# Mutating a nanobody against a Desulfococcus thioesterase superfamily protein

The target is a thioesterase superfamily protein from Desulfococcus, and the binder is a 126-residue nanobody.

Target sequence: MEHPEESTAQEFTVDIDVRFRDLDAMGHVNNAVYFTYFEEGRKYFFYHLMQSQSAADFPFILARAECDYRRPIQLADPLSLRMHVSEMGGKSFILTYRLVHREDPSIVFATGKTVQVSYDYANQRTMTTSPEIRAKLAPYTAADAAR

Starting nanobody: QVQLVESGGGPVEAGGSLRLSCAASGRTFGIVSFAWFRQAPGKEREFLSVLQLIFNKISIADSVKGRFTMSRDPAKITVYLQMNGLKPEDTAVYYCAAGPRFSSRLKTPESYFDDWGQGTQVTVSS

This is the structural model for those sequences.
């Protein structure tokens, strides 16, 4: 187990509220809805980083998303989504997510990853992640991922 | 590390007003929210207000709604608590707190805040 000072990455954390319409007939959150929770947290993370009022200003496209389901989520479960940057490439970065119980983070409902690629919408091509964006991501980047 | 410094406390007569300030310094870009709490002698710490920097959303505790307002200086990492119509029961140490968690909740637990100021005393005489 890594020592906390050795990790040094800041987490960005968002409360997630389960909605009645998120549930399937079994009373559990539908597997696809977990990705909408990741998207919600990622959206607020980008608003924070970019200090932007519009999602249209985010110069990223999503290339991949994955989720590992650990525990079913029920309506009354108080959720917290914790995220950090686990890999940093030239054009892309990986966000790692932990969907946990809000009051006991050792209770993990799901983990996930998304790959964001820097994208120039005006020219419709991928691009190298700018130094400004790299600097904003750095506090949230795990030490071994920043290489 | 984030340092929070409260100011603006002191004695005030009932019915009067005070404006508390909280200036943040250090590693401040990780701050997502600011809050005000207070603690009266012999009582548990009480949530008063929270500002979410994302969209500048402010929530005020029902017990002080209409009398207290929270705001920020858009040019600085400084938040304020304006307290009007002060009563003797408002006598307490007032704390500023800051943390990295975004929440849409109206009342935010103490556990959401990693950094706390030393507090400023407000004493309301009758």
């Amino acid at each position: 187990m890594e020592h906390p000072e050795e990790s040094t990455a800041q987490e960005f954390t968002v409360d997630i509220d389960v909605r009645f319409r998120d549930l399937d007939a079994m009373g559990h959150v539908n597997n696809a809805v977990y990705f909408t929770y990741f998207e919600e947290g990622r959206k607020y993370f980008f608003y924070h980083l970019m200090q932007s009022q519009s999602a249209a200003d985010f110069p990223f496209i999503l290339a991949r998303a994955e989720c590992d389901y650990r525990r079913p989520i029920q309506l009354a479960d108080p959720l917290s989504l914790r995220m950090h940057v686990s890999e940093m490439g030239g054009k892309s970065f990986i966000l790692t997510y932990r969907l946990v119980h809000r009051e006991d983070p050792s209770i993990v409902f799901a983990t996930g990853k998304t790959v964001q690629v820097s994208y120039d919408y005006a020219n419709q091509r991928t691009m190298t992640t700018s130094p400004e964006i790299r600097a904003k991501l750095a506090p949230y980047t795990a030490a071994d991922a920043a290489r | 590390q984030v340092q929070l410094v409260e100011s603006g406390g002191g004695p005030v007569e009932a019915g009067g007003s005070l404006r508390l300030s909280c200036a943040a310094s250090g590693r401040t870009f990780g701050i997502v929210s600011f809050a005000w709490f207070r603690q009266a002698p012999g009582k548990e710490r009480e949530f008063l207000s929270v500002l979410q920097l994302i969209f500048n959303k402010i929530s005020i505790a029902d017990s002080v709604k209409g009398r207290f307002t929270m705001s920020r200086d858009p040019a600085k990492i400084t938040v304020y608590l304006q307290m009007n119509g002060l009563k003797p029961e408002d006598t307490a140490v007032y704390y500023c707190a800051a943390g990295p968690r975004f929440s849409s909740r109206l009342k935010t637990p103490e556990s959401y805040f990693d950094d706390w100021g030393q507090g400023t005393q407000v004493t309301v005489s009758s």

The site combines a target strand, F12 to D15, with a helical surface bearing Y44, Y47, H48 and P139. Initially, the nanobody's CDR3 pairs with the strand through the backbone of F102, while F29 and V32 of CDR1 and I54 and F55 of CDR2 rest against mostly aromatic target residues. Numbering runs sequentially along each chain and follows no antibody scheme. All structures and outcomes here are computed predictions, untested by experiment. Each variant is compared with the reference, the best design so far.

1. Against the starting reference, the S104R variant wins on predicted affinity. The CDR3 serine only grazes target D17, whereas arginine reaches a salt bridge with target E40 and both hydrogen bonds to and lies against Y44. These gains seem to outweigh a lost backbone hydrogen bond between binder F29 and target H48. The mutation is kept.

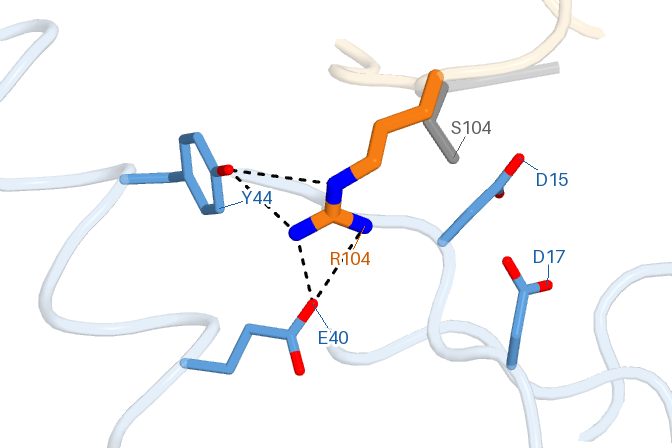
S104R near target D15, D17, E40 and Y44, with the old side chain gray, the new one orange and target residues blue. Each close-up shows one of several predicted models, with close polar atoms joined by dashes; the text counts only contacts that most of the models share.

2. For V32L, the computed binding verdict is strongly unfavorable. This CDR1 valine rests on target F12, and with leucine the complex cannot be modelled reliably. The longer side chain may be hard to accommodate in this version of the binder. Valine stays.

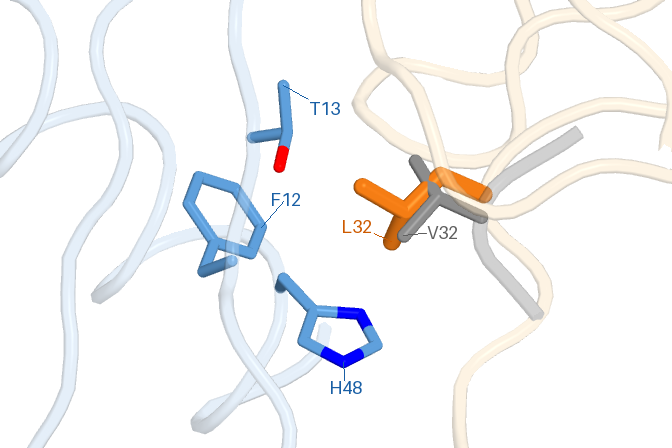
V32L beside target F12, T13 and H48.

3. With F113Y applied, binding is predicted to be greatly enhanced. Neither ring at this CDR3 position keeps contact with the target, although binder F29 regains its backbone hydrogen bond to target H48. The added hydroxyl may influence loop shape, but the contacts leave the size of the gain unexplained. This variant becomes the reference.

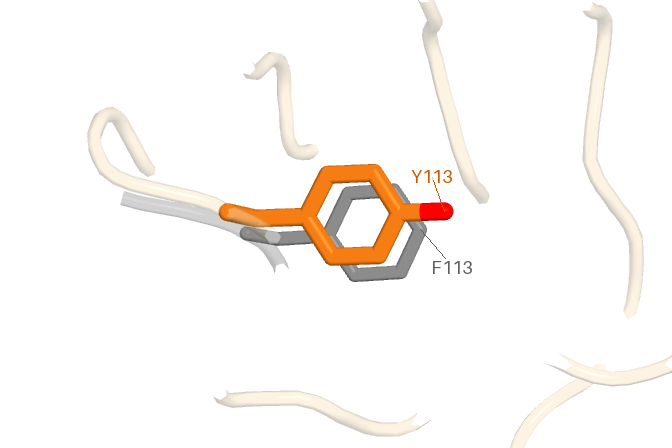
F113Y, with no target residue near enough to draw.

4. If we introduce P100L, we see steady binding in the model. In CDR3, leucine gives up proline's main-chain hydrogen bond with target T13, and binder R101 loses a salt bridge to target D15. New contacts elsewhere, including a backbone hydrogen bond between binder I54 and target Q53, may compensate. The reference is unchanged.

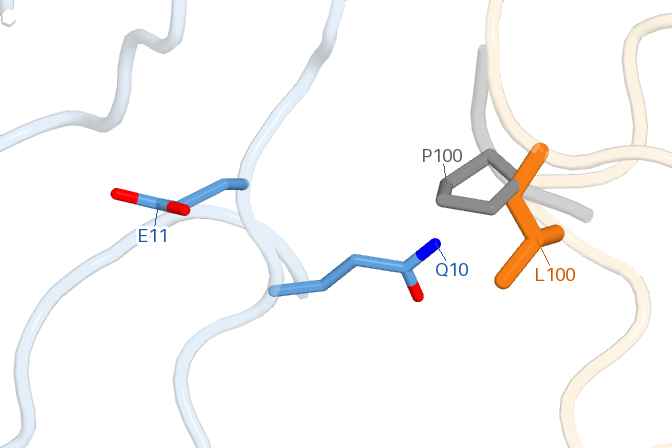
P100L near target Q10 and E11.

5. After V32L, now in the presence of Y113, the binder is expected to hold the target far more loosely than the reference does. Leucine lies against target F12 and H48 just as valine does, so the contacts do not explain the loss. Valine is again retained.

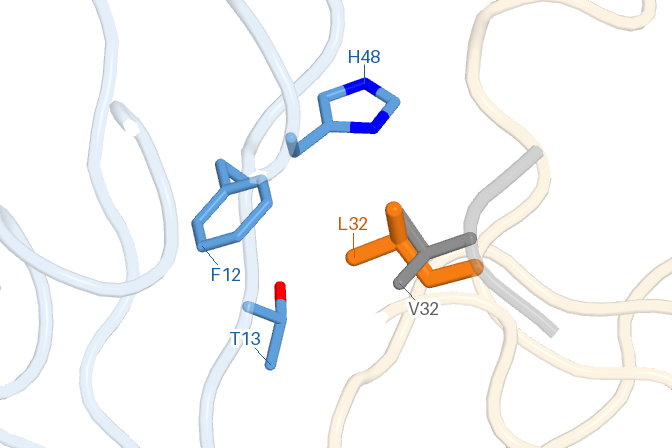
V32L with target F12, T13 and H48.

6. Against the reference, the Y112N variant loses on predicted affinity. The CDR3 tyrosine leans on target D15 and hydrogen bonds to it, while asparagine hardly reaches it. Asparagine can also donate a hydrogen bond, but it appears too short to do so here. Tyrosine stays.

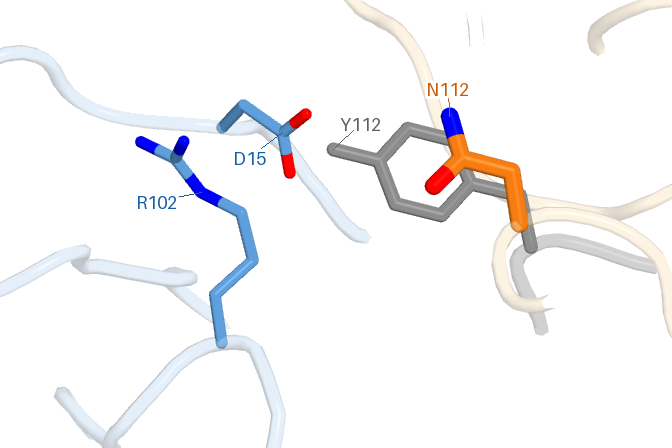
Y112N near target D15 and R102.

7. For I58E, the computed binding verdict is neutral. Neither residue at this CDR2 position makes lasting contact with the target, which probably explains why a charge can replace a hydrophobic group with so little effect. The mutation is not adopted.

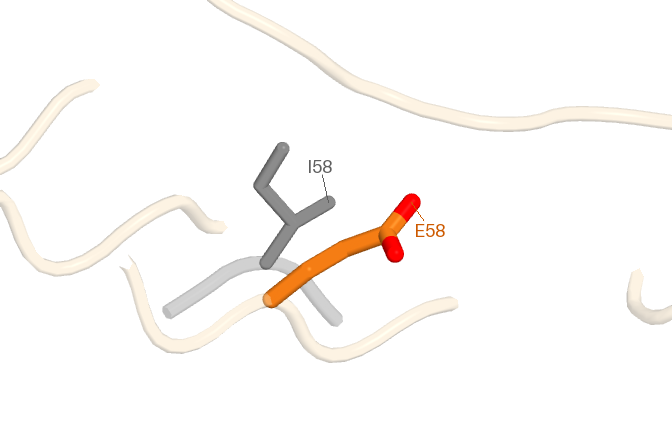
I58E, with no target residue close enough to show.

8. With G30R+F55L+P100L+R105K applied, binding is predicted to be enhanced. In CDR1, R30 lies along target Q10 and hydrogen bonds to it, where glycine made only glancing contact, and binder R27 also gains a hydrogen bond to Q10. The other mutations give up contacts: L55 in CDR2 loses close packing with target Y47 and Q53, while in CDR3, L100 loses the main-chain bond to target T13 and K105 the salt bridge to target D15. The bonds to Q10 are a plausible source of the gain, but no single mutation can be credited. All four enter the reference.

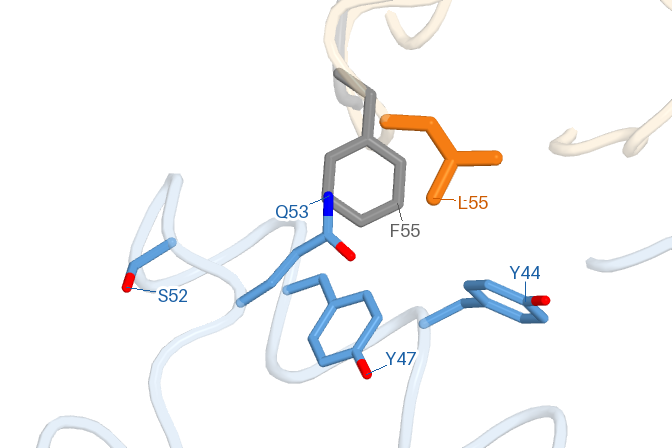
F55L among target Y44, Y47, S52 and Q53.

9. If we introduce V32L into this new reference, we see steady predicted binding. Valine now only brushes target F12 and H48, and leucine settles against both, while binder R27 loses its bond to target Q10. The preceding mutations may have left more room here, which would explain why a previously costly change is tolerated. It is not carried forward.

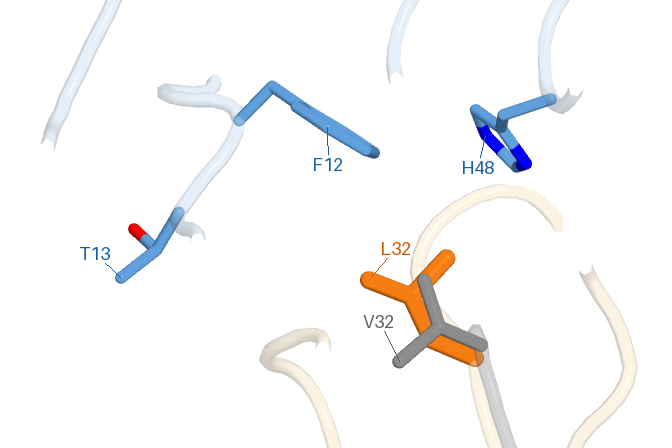
V32L alongside target F12, T13 and H48.

10. After F29I, the binder is expected to hold the target more loosely than the reference does. The CDR1 phenylalanine spans target Q10, P139 and Y140, but isoleucine packs against P139 alone. It keeps the backbone hydrogen bond to target H48 and adds one to Y140, while binder R27 loses its bond to target Q10. The broad ring seems worth more than the extra backbone bond, and it stays.

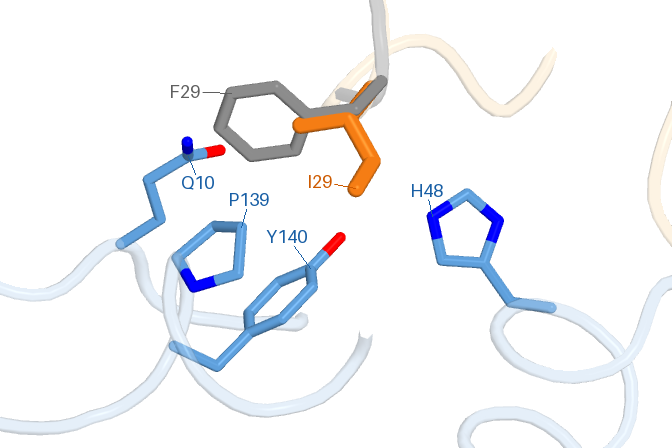
F29I among target Q10, H48, P139 and Y140.

11. Against the reference, the V32W variant loses heavily on predicted affinity. Valine sits lightly against target F12 and H48, and tryptophan yields no dependable model of the complex. A space that now admits leucine is probably still too small for an indole ring. The reference stands.

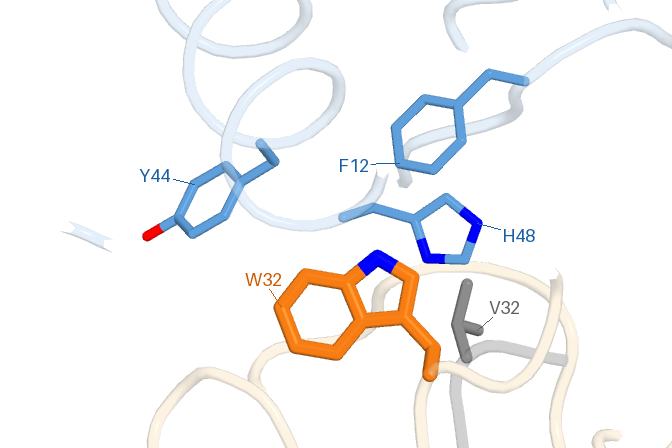
V32W near target F12, Y44 and H48.

12. For R27F+F29I+R101Y+F102N, the computed binding verdict is strongly unfavorable. No reliable complex emerges, so only the old contacts can guide us. In CDR1, R27 bonds to target Q10 and F29 covers target P139 and Y140. In CDR3, R101 forms a salt bridge with target D15, and F102 pairs with the target strand while its ring meets V14 and Y44. F29I is already costly alone, but the remaining effects cannot be separated. None is kept.

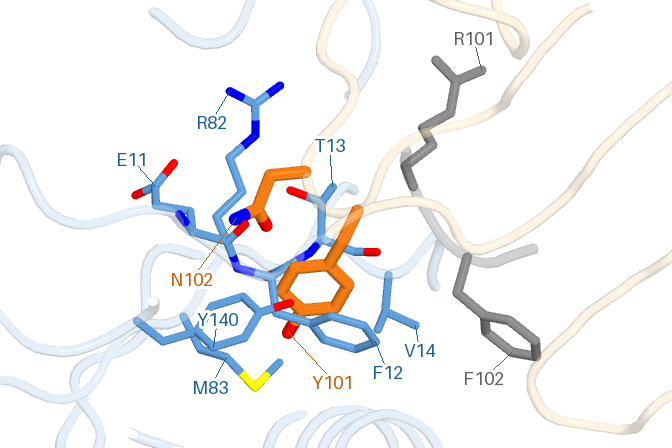
F102N and R101Y, overlaid on the reference pose, near target residues including F12, T13, V14 and R82.

13. With R30F+L55S+R101G+S103R applied, binding is predicted to be greatly reduced. The variant cannot be placed on the target with confidence. It removes arginines that bond to target Q10 and D15, puts serine beside the target's tyrosines, and enlarges a small residue lying against D15. Lost polar bonds and crowding are both possible causes. The set is discarded.

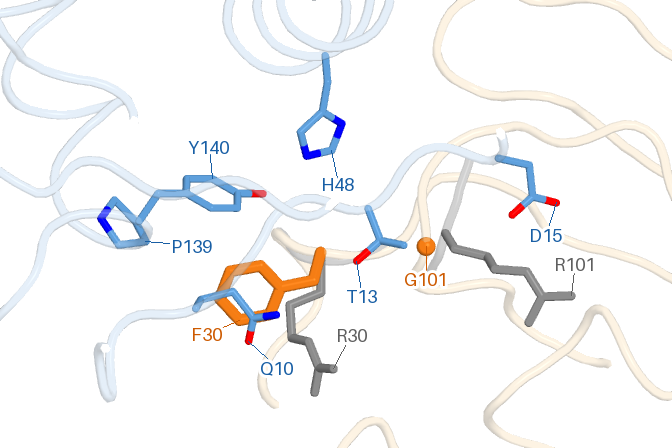
R30F and R101G, overlaid on the reference pose, with target Q10, T13, D15, H48, P139 and Y140.

14. If we introduce R30D, we see looser binding in the model. Aspartate preserves this CDR1 position's hydrogen bond and packing with target Q10 and adds contact with Y140, while binder S103 and Y112 gain hydrogen bonds to target D15. The contacts therefore do not account for the loss, though the reversed charge may contribute. Arginine stays.

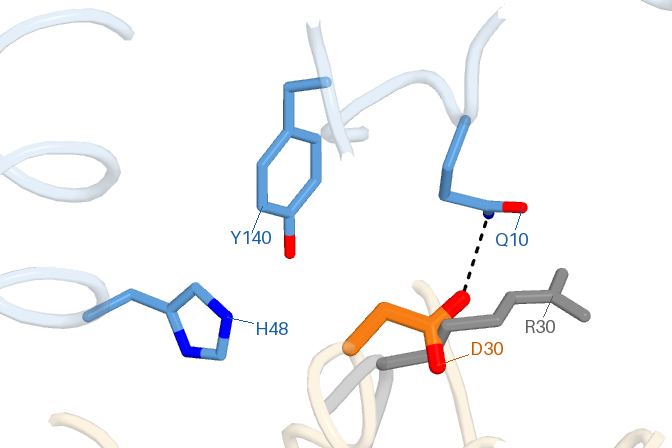
R30D near target Q10, H48 and Y140.

15. After I54L, the binder is expected to hold the target more loosely than the reference does. The CDR2 isoleucine nestles against target F12, Y47 and H48. Leucine keeps H48 but trades the other two for Y44 and a backbone hydrogen bond to Q53. Since the side chains are isomers, branching probably decides the fit. Isoleucine is retained.

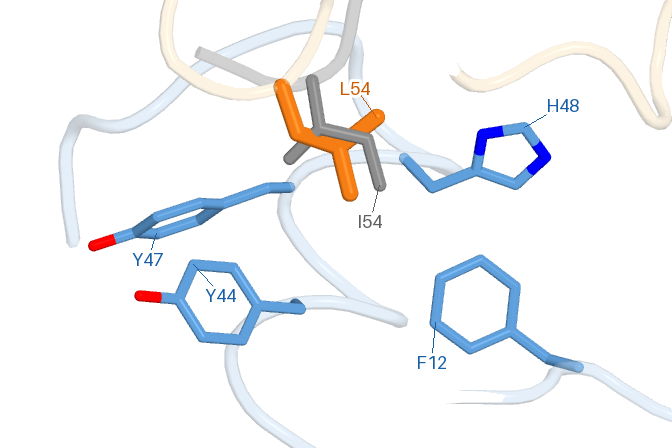
I54L among target F12, Y44, Y47 and H48.

The best design overall is variant 8, carrying G30R+F55L+P100L+S104R+R105K+F113Y. Its predicted binding is far better than that of the starting nanobody, and its interface is modelled with confidence.

Final nanobody: QVQLVESGGGPVEAGGSLRLSCAASGRTFRIVSFAWFRQAPGKEREFLSVLQLILNKISIADSVKGRFTMSRDPAKITVYLQMNGLKPEDTAVYYCAAGLRFSRKLKTPESYYDDWGQGTQVTVSS

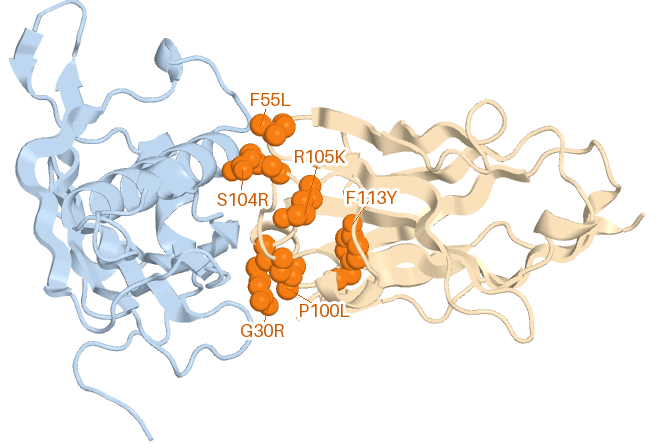
The final complex, with the target pale blue, the binder pale orange and side chains that differ from the start as orange spheres.

The predictions favor a binder that engages both the strand and the helical surface of this target. Along the strand, binder F102 supplies backbone pairing and an aromatic ring, while the positive R101 and small S103 meet target D15, although these three were mutated only in groups. Against the target's rings, the preference is for an aromatic side chain at binder position 29 and a beta-branched isoleucine at 54. Binder R27 and R30 hydrogen bond to target Q10, with arginine preferred over aspartate at 30.

The predictions also favor binder R104, Y112 and Y113, for reasons the final contacts do not show. Neither tyrosine is a steady part of that interface, and R104 ends up near the like-charged target R19, without its earlier salt bridge to E40. The changes to avoid are shrinking the rings at binder positions 29 and 112, replacing several contact residues together in a way that strips the bonds to target Q10 and D15, and enlarging binder V32, where leucine is at best neutral and tryptophan is strongly disfavored.